Researcher: The target is a bacterial group 1 truncated hemoglobin.

Target sequence: MKAATYSGLWLSLCLAVFGVTTLNGCSQTVPKDHLYQQLGSTVGIEKVVDALLVEIEHDPQIVHHFRDTDIARFRKLLIEQLCELSGGPCKYTGASMQESHTGFKITQADFDNLVRHLMKAMTEQNISIAAQNQLLGLLAPMYGDVVYR

Starting minibinder sequence: MKYTEDELLKIENEFIILIYKELGDAQHRGGGRLTEADLRRAKRKILRELEAKREEKGYDPDDYRFLLNQVEADIQEAYRKLLEKQRAAQ

Modeller: All structures and binding effects here are computed predictions, and none has been tested by experiment.

Researcher: The first mutant changes binder Asp25 to Glu, in helix 1. The aspartate hydrogen-bonds to target Gln108, Tyr143 and Tyr148 and rests against both tyrosines. What happens?

Modeller: It is predicted to bind worse than the starting design, which stays as our template. Glu25 keeps only the bond to Gln108. Its extra methylene probably carries the carboxylate past the spot where it can engage the tyrosines.

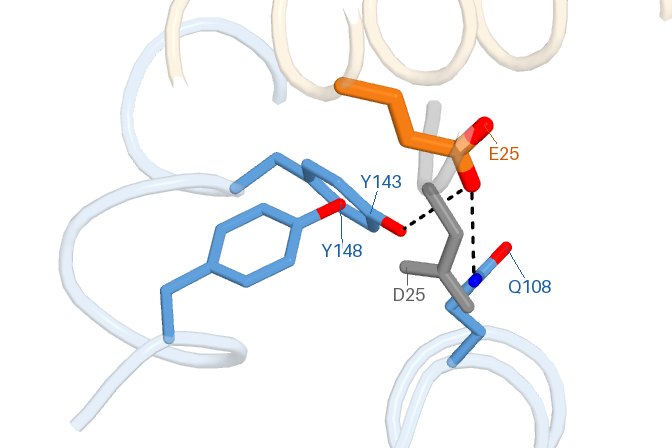
Binder Asp25 to Glu, with the old side chain gray, the new one orange, and target Gln108, Tyr143 and Tyr148 blue. Only one of the repeated predictions is pictured each time, with dashes for its possible hydrogen bonds; the text goes by what most predictions agree on, which may be fewer bonds.

Researcher: Next door, binder Gly24 only grazes target Tyr143 and Tyr148. What about Gly24 to Val?

Modeller: Predicted binding is about the same, so glycine stays. Valine settles against both tyrosines, and binder Leu9 and Ile16 gain contacts, but binder Asp25 loses its hold on target Gln108 and Tyr143. The gains and losses seem to cancel.

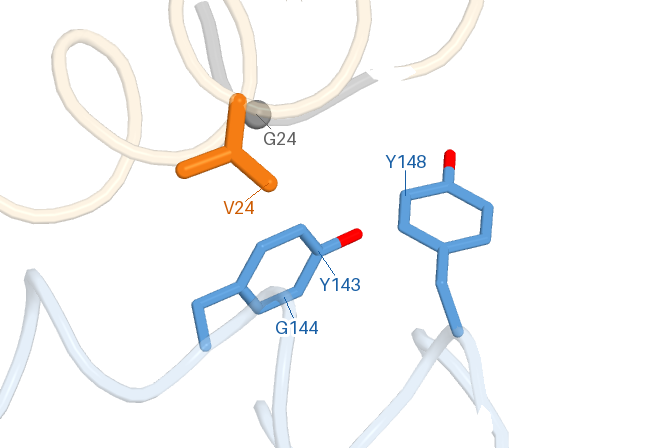
Binder Gly24 to Val, with target Tyr143, Gly144 and Tyr148.

Researcher: Binder Lys21, in helix 1, forms a salt bridge with target Asp112 and lies against it and Tyr143. How does Lys21 to Arg fare?

Modeller: It is predicted to bind much as the template does, and is not kept. Arginine preserves the salt bridge and the tyrosine contact, though binder Asp25 no longer rests on Tyr143. Either long, positive side chain appears to serve.

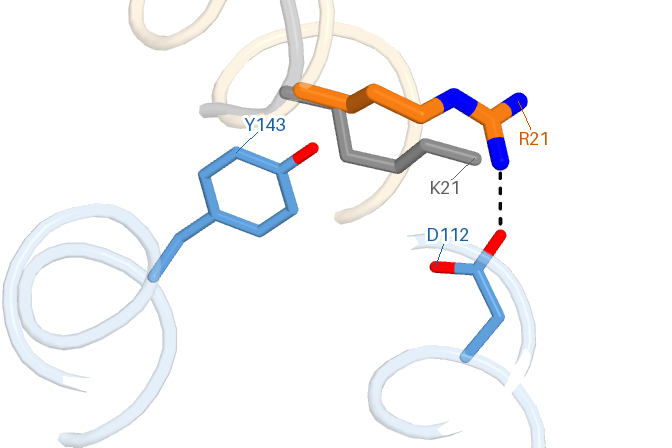
Binder Lys21 to Arg, beside target Asp112 and Tyr143.

Researcher: Back at the binder aspartate that bonds to target Gln108, Tyr143 and Tyr148, what does Asp25 to Asn do?

Modeller: It leaves predicted binding essentially unchanged, and the template stands. Asparagine makes the same hydrogen bonds, while fitting less closely against Tyr148. Since it is similar in size but neutral, the negative charge looks dispensable.

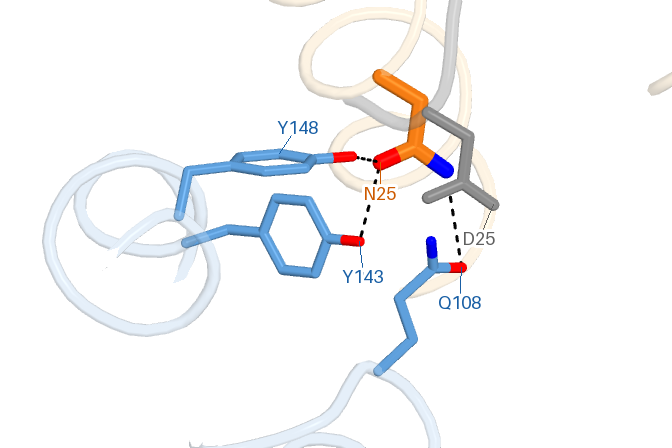
Binder Asp25 to Asn, with target Gln108, Tyr143 and Tyr148.

Researcher: Farther along helix 1, binder His28 leans on target Tyr148. And if we change His28 to Lys?

Modeller: That mutant is predicted to bind worse. Lysine still reaches Tyr148, but binder Asn13, Lys21 and Asp25 each lose some packing. A flexible chain may brace the helix against the tyrosine less well than a flat ring.

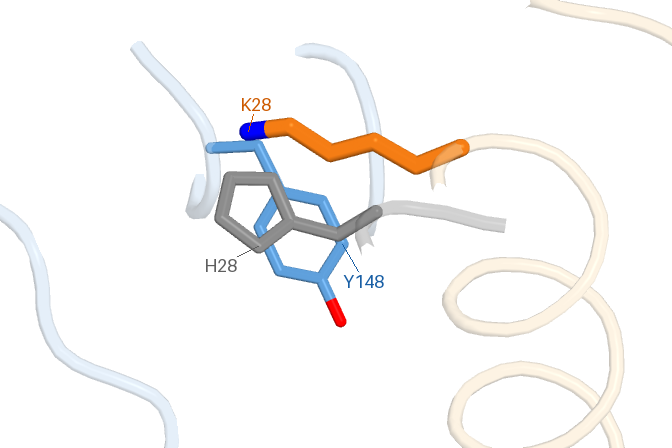
Binder His28 to Lys, next to target Tyr148.

Researcher: Now a pair in helix 1: Asp6 to Gln and Asn13 to Val. Asp6 touches target Ile129, while Asn13 sits among target Met119, Asn133 and Leu136, hydrogen-bonding to Asn133.

Modeller: The pair is predicted to bind worse. Both new residues keep those neighbors, but valine's side chain cannot make the hydrogen bond. The binder shifts, and its Leu9, Ile17 and Lys81 lose contacts. The missing bond may have positioned the helix, though neither change is seen alone.

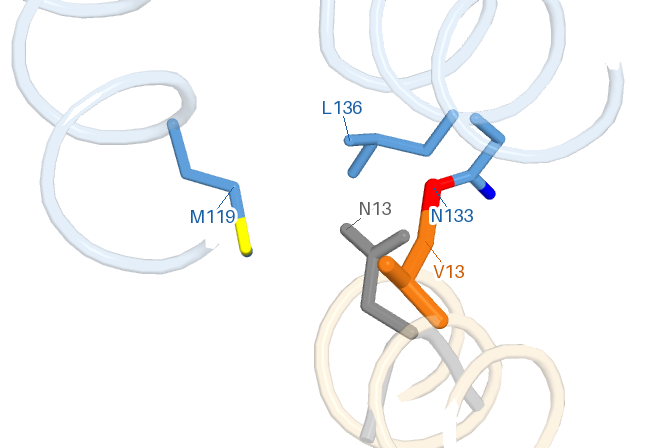
Binder Asn13 to Val near target Met119, Asn133 and Leu136, with the old binder overlaid on the new pose.

Researcher: Binder Tyr20, in helix 1, lies over target Ala140 and Pro141. What comes of Tyr20 to Arg?

Modeller: It is predicted to bind far worse. The binder has no reliable placement, so there are no new contacts to read. Plausibly this nonpolar patch cannot repay the cost of stripping water from a charged group.

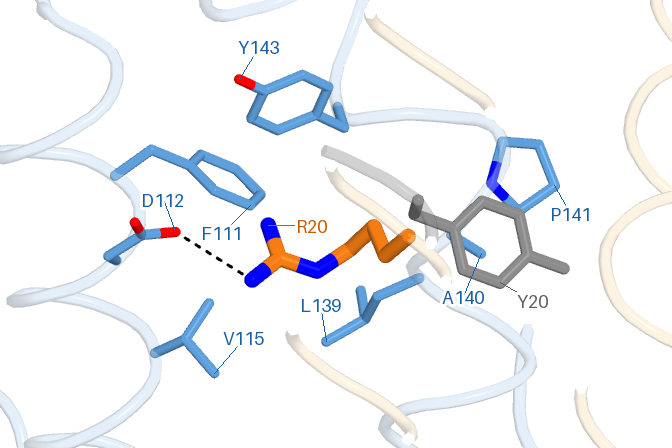
Binder Tyr20 to Arg, amid target residues including Phe111, Ala140, Pro141 and Tyr143.

Researcher: What about Leu9 to Arg with Lys21 to Leu? Leu9, in helix 1, touches target Ala130 and bonds through its backbone to target Asn133. Lys21 pairs with target Asp112 and touches Tyr143.

Modeller: This mutant is also predicted to bind far worse, and its position on the target is uncertain. It puts a charge at a nonpolar contact and removes a salt bridge. Either could be responsible, or both.

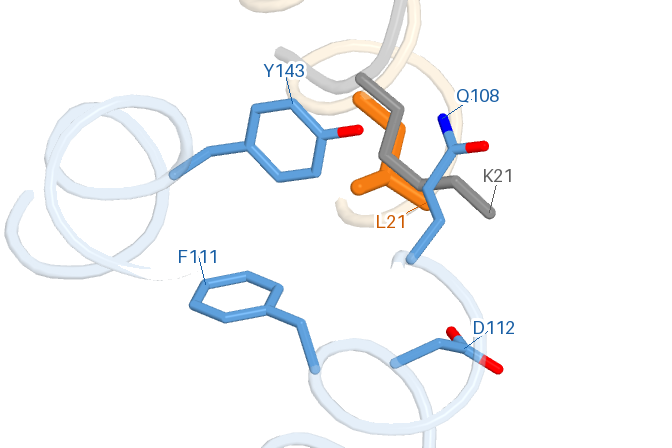
Binder Lys21 to Leu, with target Gln108, Phe111, Asp112 and Tyr143.

Researcher: Take Glu12 to Gly plus Asp25 to Arg. Glu12, in helix 1, just brushes target Asn133, and Asp25 has its bonds to target Gln108, Tyr143 and Tyr148.

Modeller: Worse binding is predicted. Gly12 has no lasting contact, Arg25 bonds only to Gln108, and binder Asn13, Ile17 and Lys21 lose some packing. Losing the tyrosines echoes the glutamate mutant, but glycine may also loosen the helix.

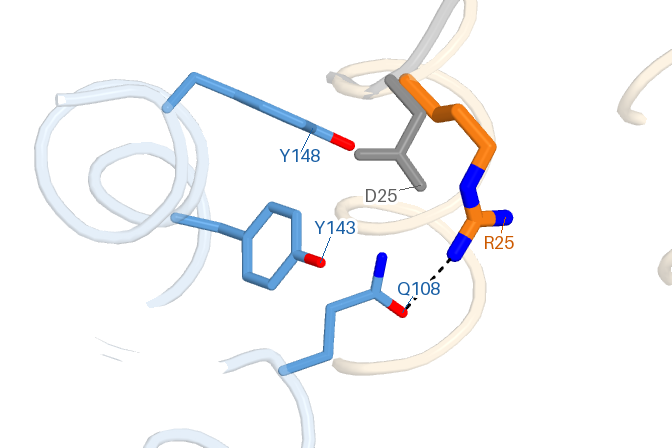
Binder Asp25 to Arg near target Gln108, Tyr143 and Tyr148, with the old binder overlaid on the new pose.

Researcher: Another mutant combines Ile17 to Phe and Lys85 to Leu. Ile17, in helix 1, contacts target Val115 and Leu136. Lys85, in helix 3, bonds to the backbone of target Pro141 and forms a salt bridge with target Asp145.

Modeller: It is predicted to bind worse, with no trustworthy arrangement of the complex. Phenylalanine may be too bulky for its site, and leucine can make neither of the lysine's polar links. Their effects cannot be separated.

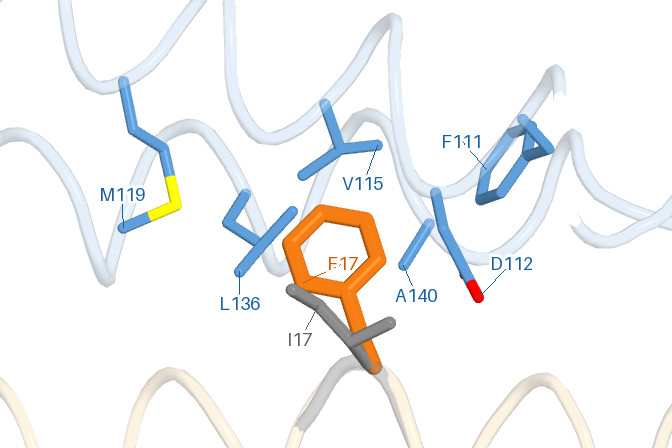
Binder Ile17 to Phe, overlaid on the template's pose, near target residues including Val115, Met119 and Leu136.

Researcher: And Ile17 to Val alone, at that same contact with target Val115 and Leu136?

Modeller: This one is predicted to bind better and becomes the template. Valine keeps Leu136 and gives up Val115, so the contacts do not explain the gain. Perhaps a smaller side chain lets the helix sit more comfortably.

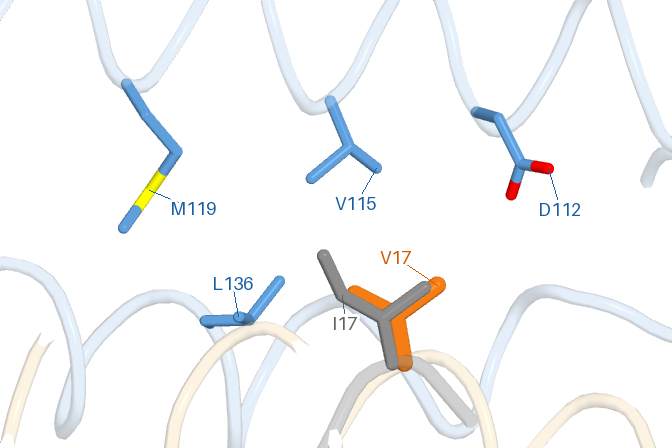
Binder Ile17 to Val, with target Asp112, Val115, Met119 and Leu136.

Researcher: With Val17 in place, binder Gly24 still hardly reaches target Tyr143 and Tyr148. What does Gly24 to Val do now?

Modeller: Here it is predicted to bind worse, so glycine remains. Valine again meets both tyrosines and costs binder Asp25 its packing against Tyr143, this time without gains elsewhere. It may crowd its neighbor. A change that is neutral in one template need not be neutral in another.

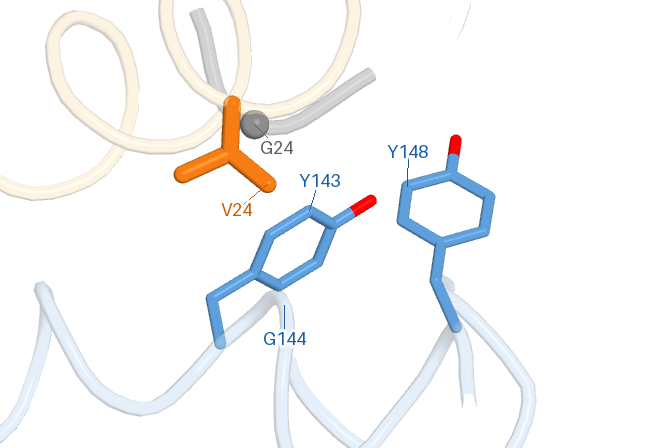
Binder Gly24 to Val in the Val17 template, with target Tyr143, Gly144 and Tyr148.

Researcher: Consider Tyr20 to Met together with Asp25 to Tyr. Tyr20 covers target Ala140 and Pro141, and Asp25 bonds to target Gln108, Tyr143 and Tyr148.

Modeller: The mutant is predicted to bind better, and both changes enter the template. Met20 reaches target Phe111, Leu136, Ala140 and Tyr143, while Tyr25 drops the hydrogen bonds and lies against Tyr148. Binder Lys81 and Leu82 now meet target Pro141, and binder Ile16 meets target Asn133, though binder Asn13 and Lys21 lose some packing. Methionine probably enters a hydrophobic pocket that the tyrosine did not fill, but the credit belongs to the pair.

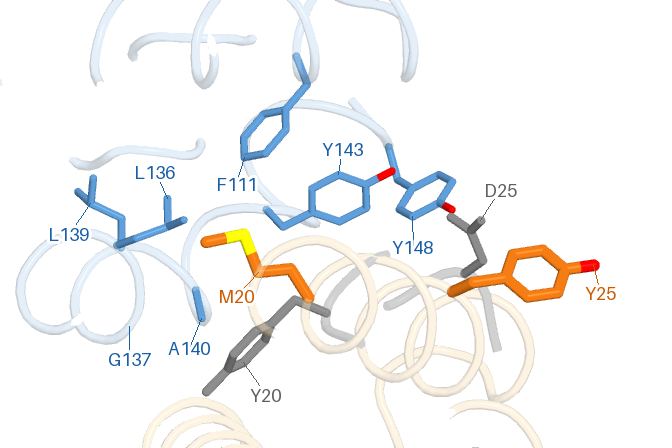
Binder Tyr20 to Met and Asp25 to Tyr, with target residues including Phe111, Leu136, Ala140, Tyr143 and Tyr148.

Researcher: What about Tyr25 to Asp, along with Glu36 to Asp? Tyr25 rests on target Tyr148, and Glu36, in helix 2, has no persistent contact with the target.

Modeller: That is predicted to bind worse, even though Asp25 recovers its bonds to target Gln108, Tyr143 and Tyr148. Asp36 stays off the interface, which points toward position 25 without proving it. Polar groups already bond well with water, so a ring against Tyr148 may be worth more.

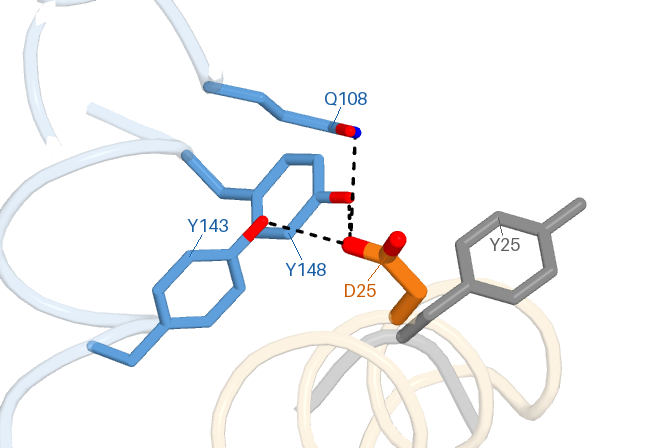
Binder Tyr25 to Asp, with target Gln108, Tyr143 and Tyr148.

Researcher: Next are Met20 to Ile and Lys81 to Arg. Met20 sits among target Phe111, Leu136, Ala140 and Tyr143. Lys81, in helix 3, bonds to the backbone of target Gly137 and touches Pro141.

Modeller: Better binding is predicted, and both are carried forward. Ile20 keeps the same pocket partners, while Arg81 retains the lysine's contacts and adds target Leu138. The stiffer isoleucine may lose less freedom on binding, and arginine offers a broader surface. Either could account for the gain.

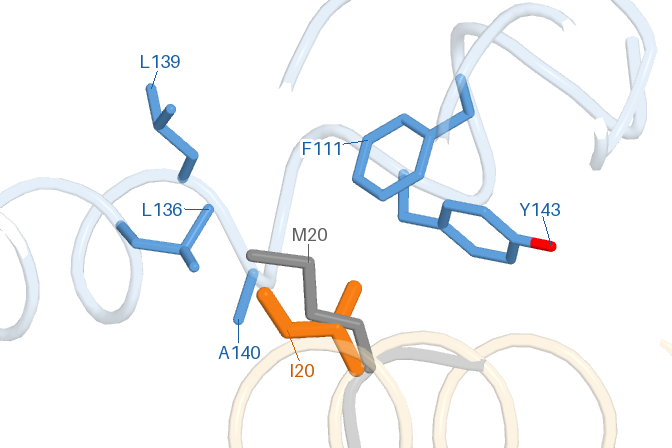
Binder Met20 to Ile, among target Phe111, Leu136, Leu139, Ala140 and Tyr143.

Researcher: Binder Glu12 skims target Asn133, and binder Ala78, in helix 3, skims target Ala140. What follows from Glu12 to Tyr with Ala78 to Trp?

Modeller: The mutant is predicted to bind far worse, and no dependable binding position emerges. A light contact need not mean spare room. Tryptophan may wedge the surfaces apart, although the tyrosine could contribute too.

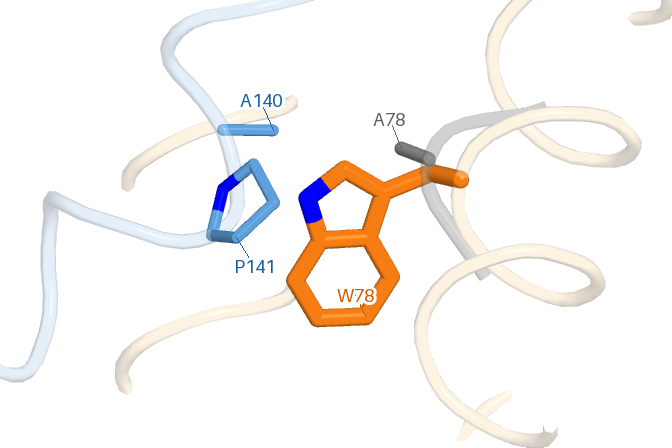
Binder Ala78 to Trp, overlaid on the template's pose, with target Ala140 and Pro141.

Researcher: Binder His28 still leans on target Tyr148. How about His28 to Arg?

Modeller: It is predicted to bind worse. Arginine keeps that contact but comes near the positive target Arg149. Binder Tyr25 loses Tyr148, and binder Arg81 loses its bond to target Gly137. Charge repulsion is a likely factor, consistent with the earlier lysine at this position.

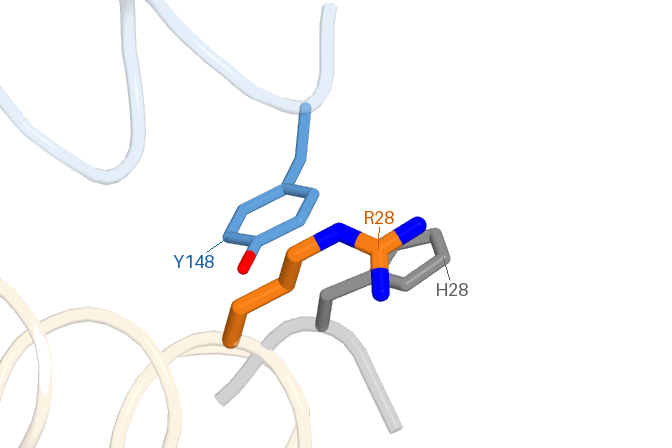
Binder His28 to Arg, beside target Tyr148.

Researcher: And His28 to Asn with Leu82 to Ala? His28 has its contact with target Tyr148, while Leu82, in helix 3, now only brushes target Ala140 and Pro141.

Modeller: Together they are predicted to bind far worse. The binder shifts, Asn28 leaves Tyr148 for faint contact with target Gly144 and Val147, and Ala82 makes no steady contact. Binder Lys21 does regain packing against target Asp112. Losing the histidine ring may remove a brace, but the leucine could also have supported the fit.

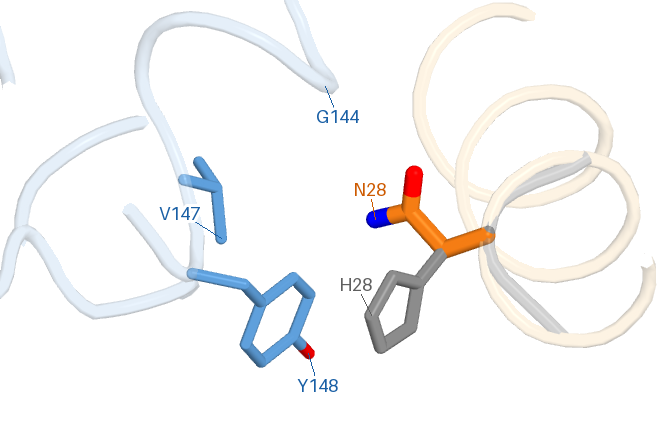
Binder His28 to Asn near target Gly144, Val147 and Tyr148, with the old binder overlaid on the new pose.

Researcher: Which design comes out best overall?

Modeller: The one carrying Ile17 to Val, Tyr20 to Ile, Asp25 to Tyr and Lys81 to Arg. It is predicted to bind far better than the start, and its interface is modeled with confidence.

Final sequence: MKYTEDELLKIENEFIVLIIKELGYAQHRGGGRLTEADLRRAKRKILRELEAKREEKGYDPDDYRFLLNQVEADIQEAYRRLLEKQRAAQ

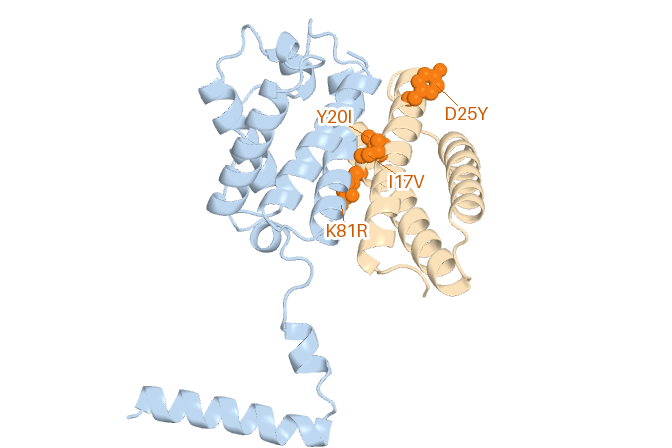
The final complex, with the target pale blue, the binder pale orange and the side chains that differ from the start as orange spheres.

Researcher: So what does this target want from a binder?

Modeller: The predictions favor a nonpolar center on helix 1: isoleucine or methionine at binder position 20, facing target Phe111, Leu136, Ala140 and Tyr143, with a small valine at 17. At target Tyr148 they favor rings, supplied by binder Tyr25 and His28. Toward the helix's other end, binder Asp6, Leu9 and Lys10 cover target Ile129, and binder Ile16 meets target Leu136.

Polar links surround that center in the favored design. Binder Asn13 bonds to target Asn133, and a positive side chain at 21 pairs with target Asp112. From helix 3, Arg81 and Lys85 bond to the target backbone at Gly137 and Pro141, with Lys85 also pairing with target Asp145.

The predictions argue against arginine at binder position 20, positive charge at 28, long charged side chains at 25 and replacing Gly24 with valine. Less certainly, because these changes come in pairs, they also disfavor large rings at 17 or 78, a charge at 9, and nonpolar replacements at 13, 21 or 85.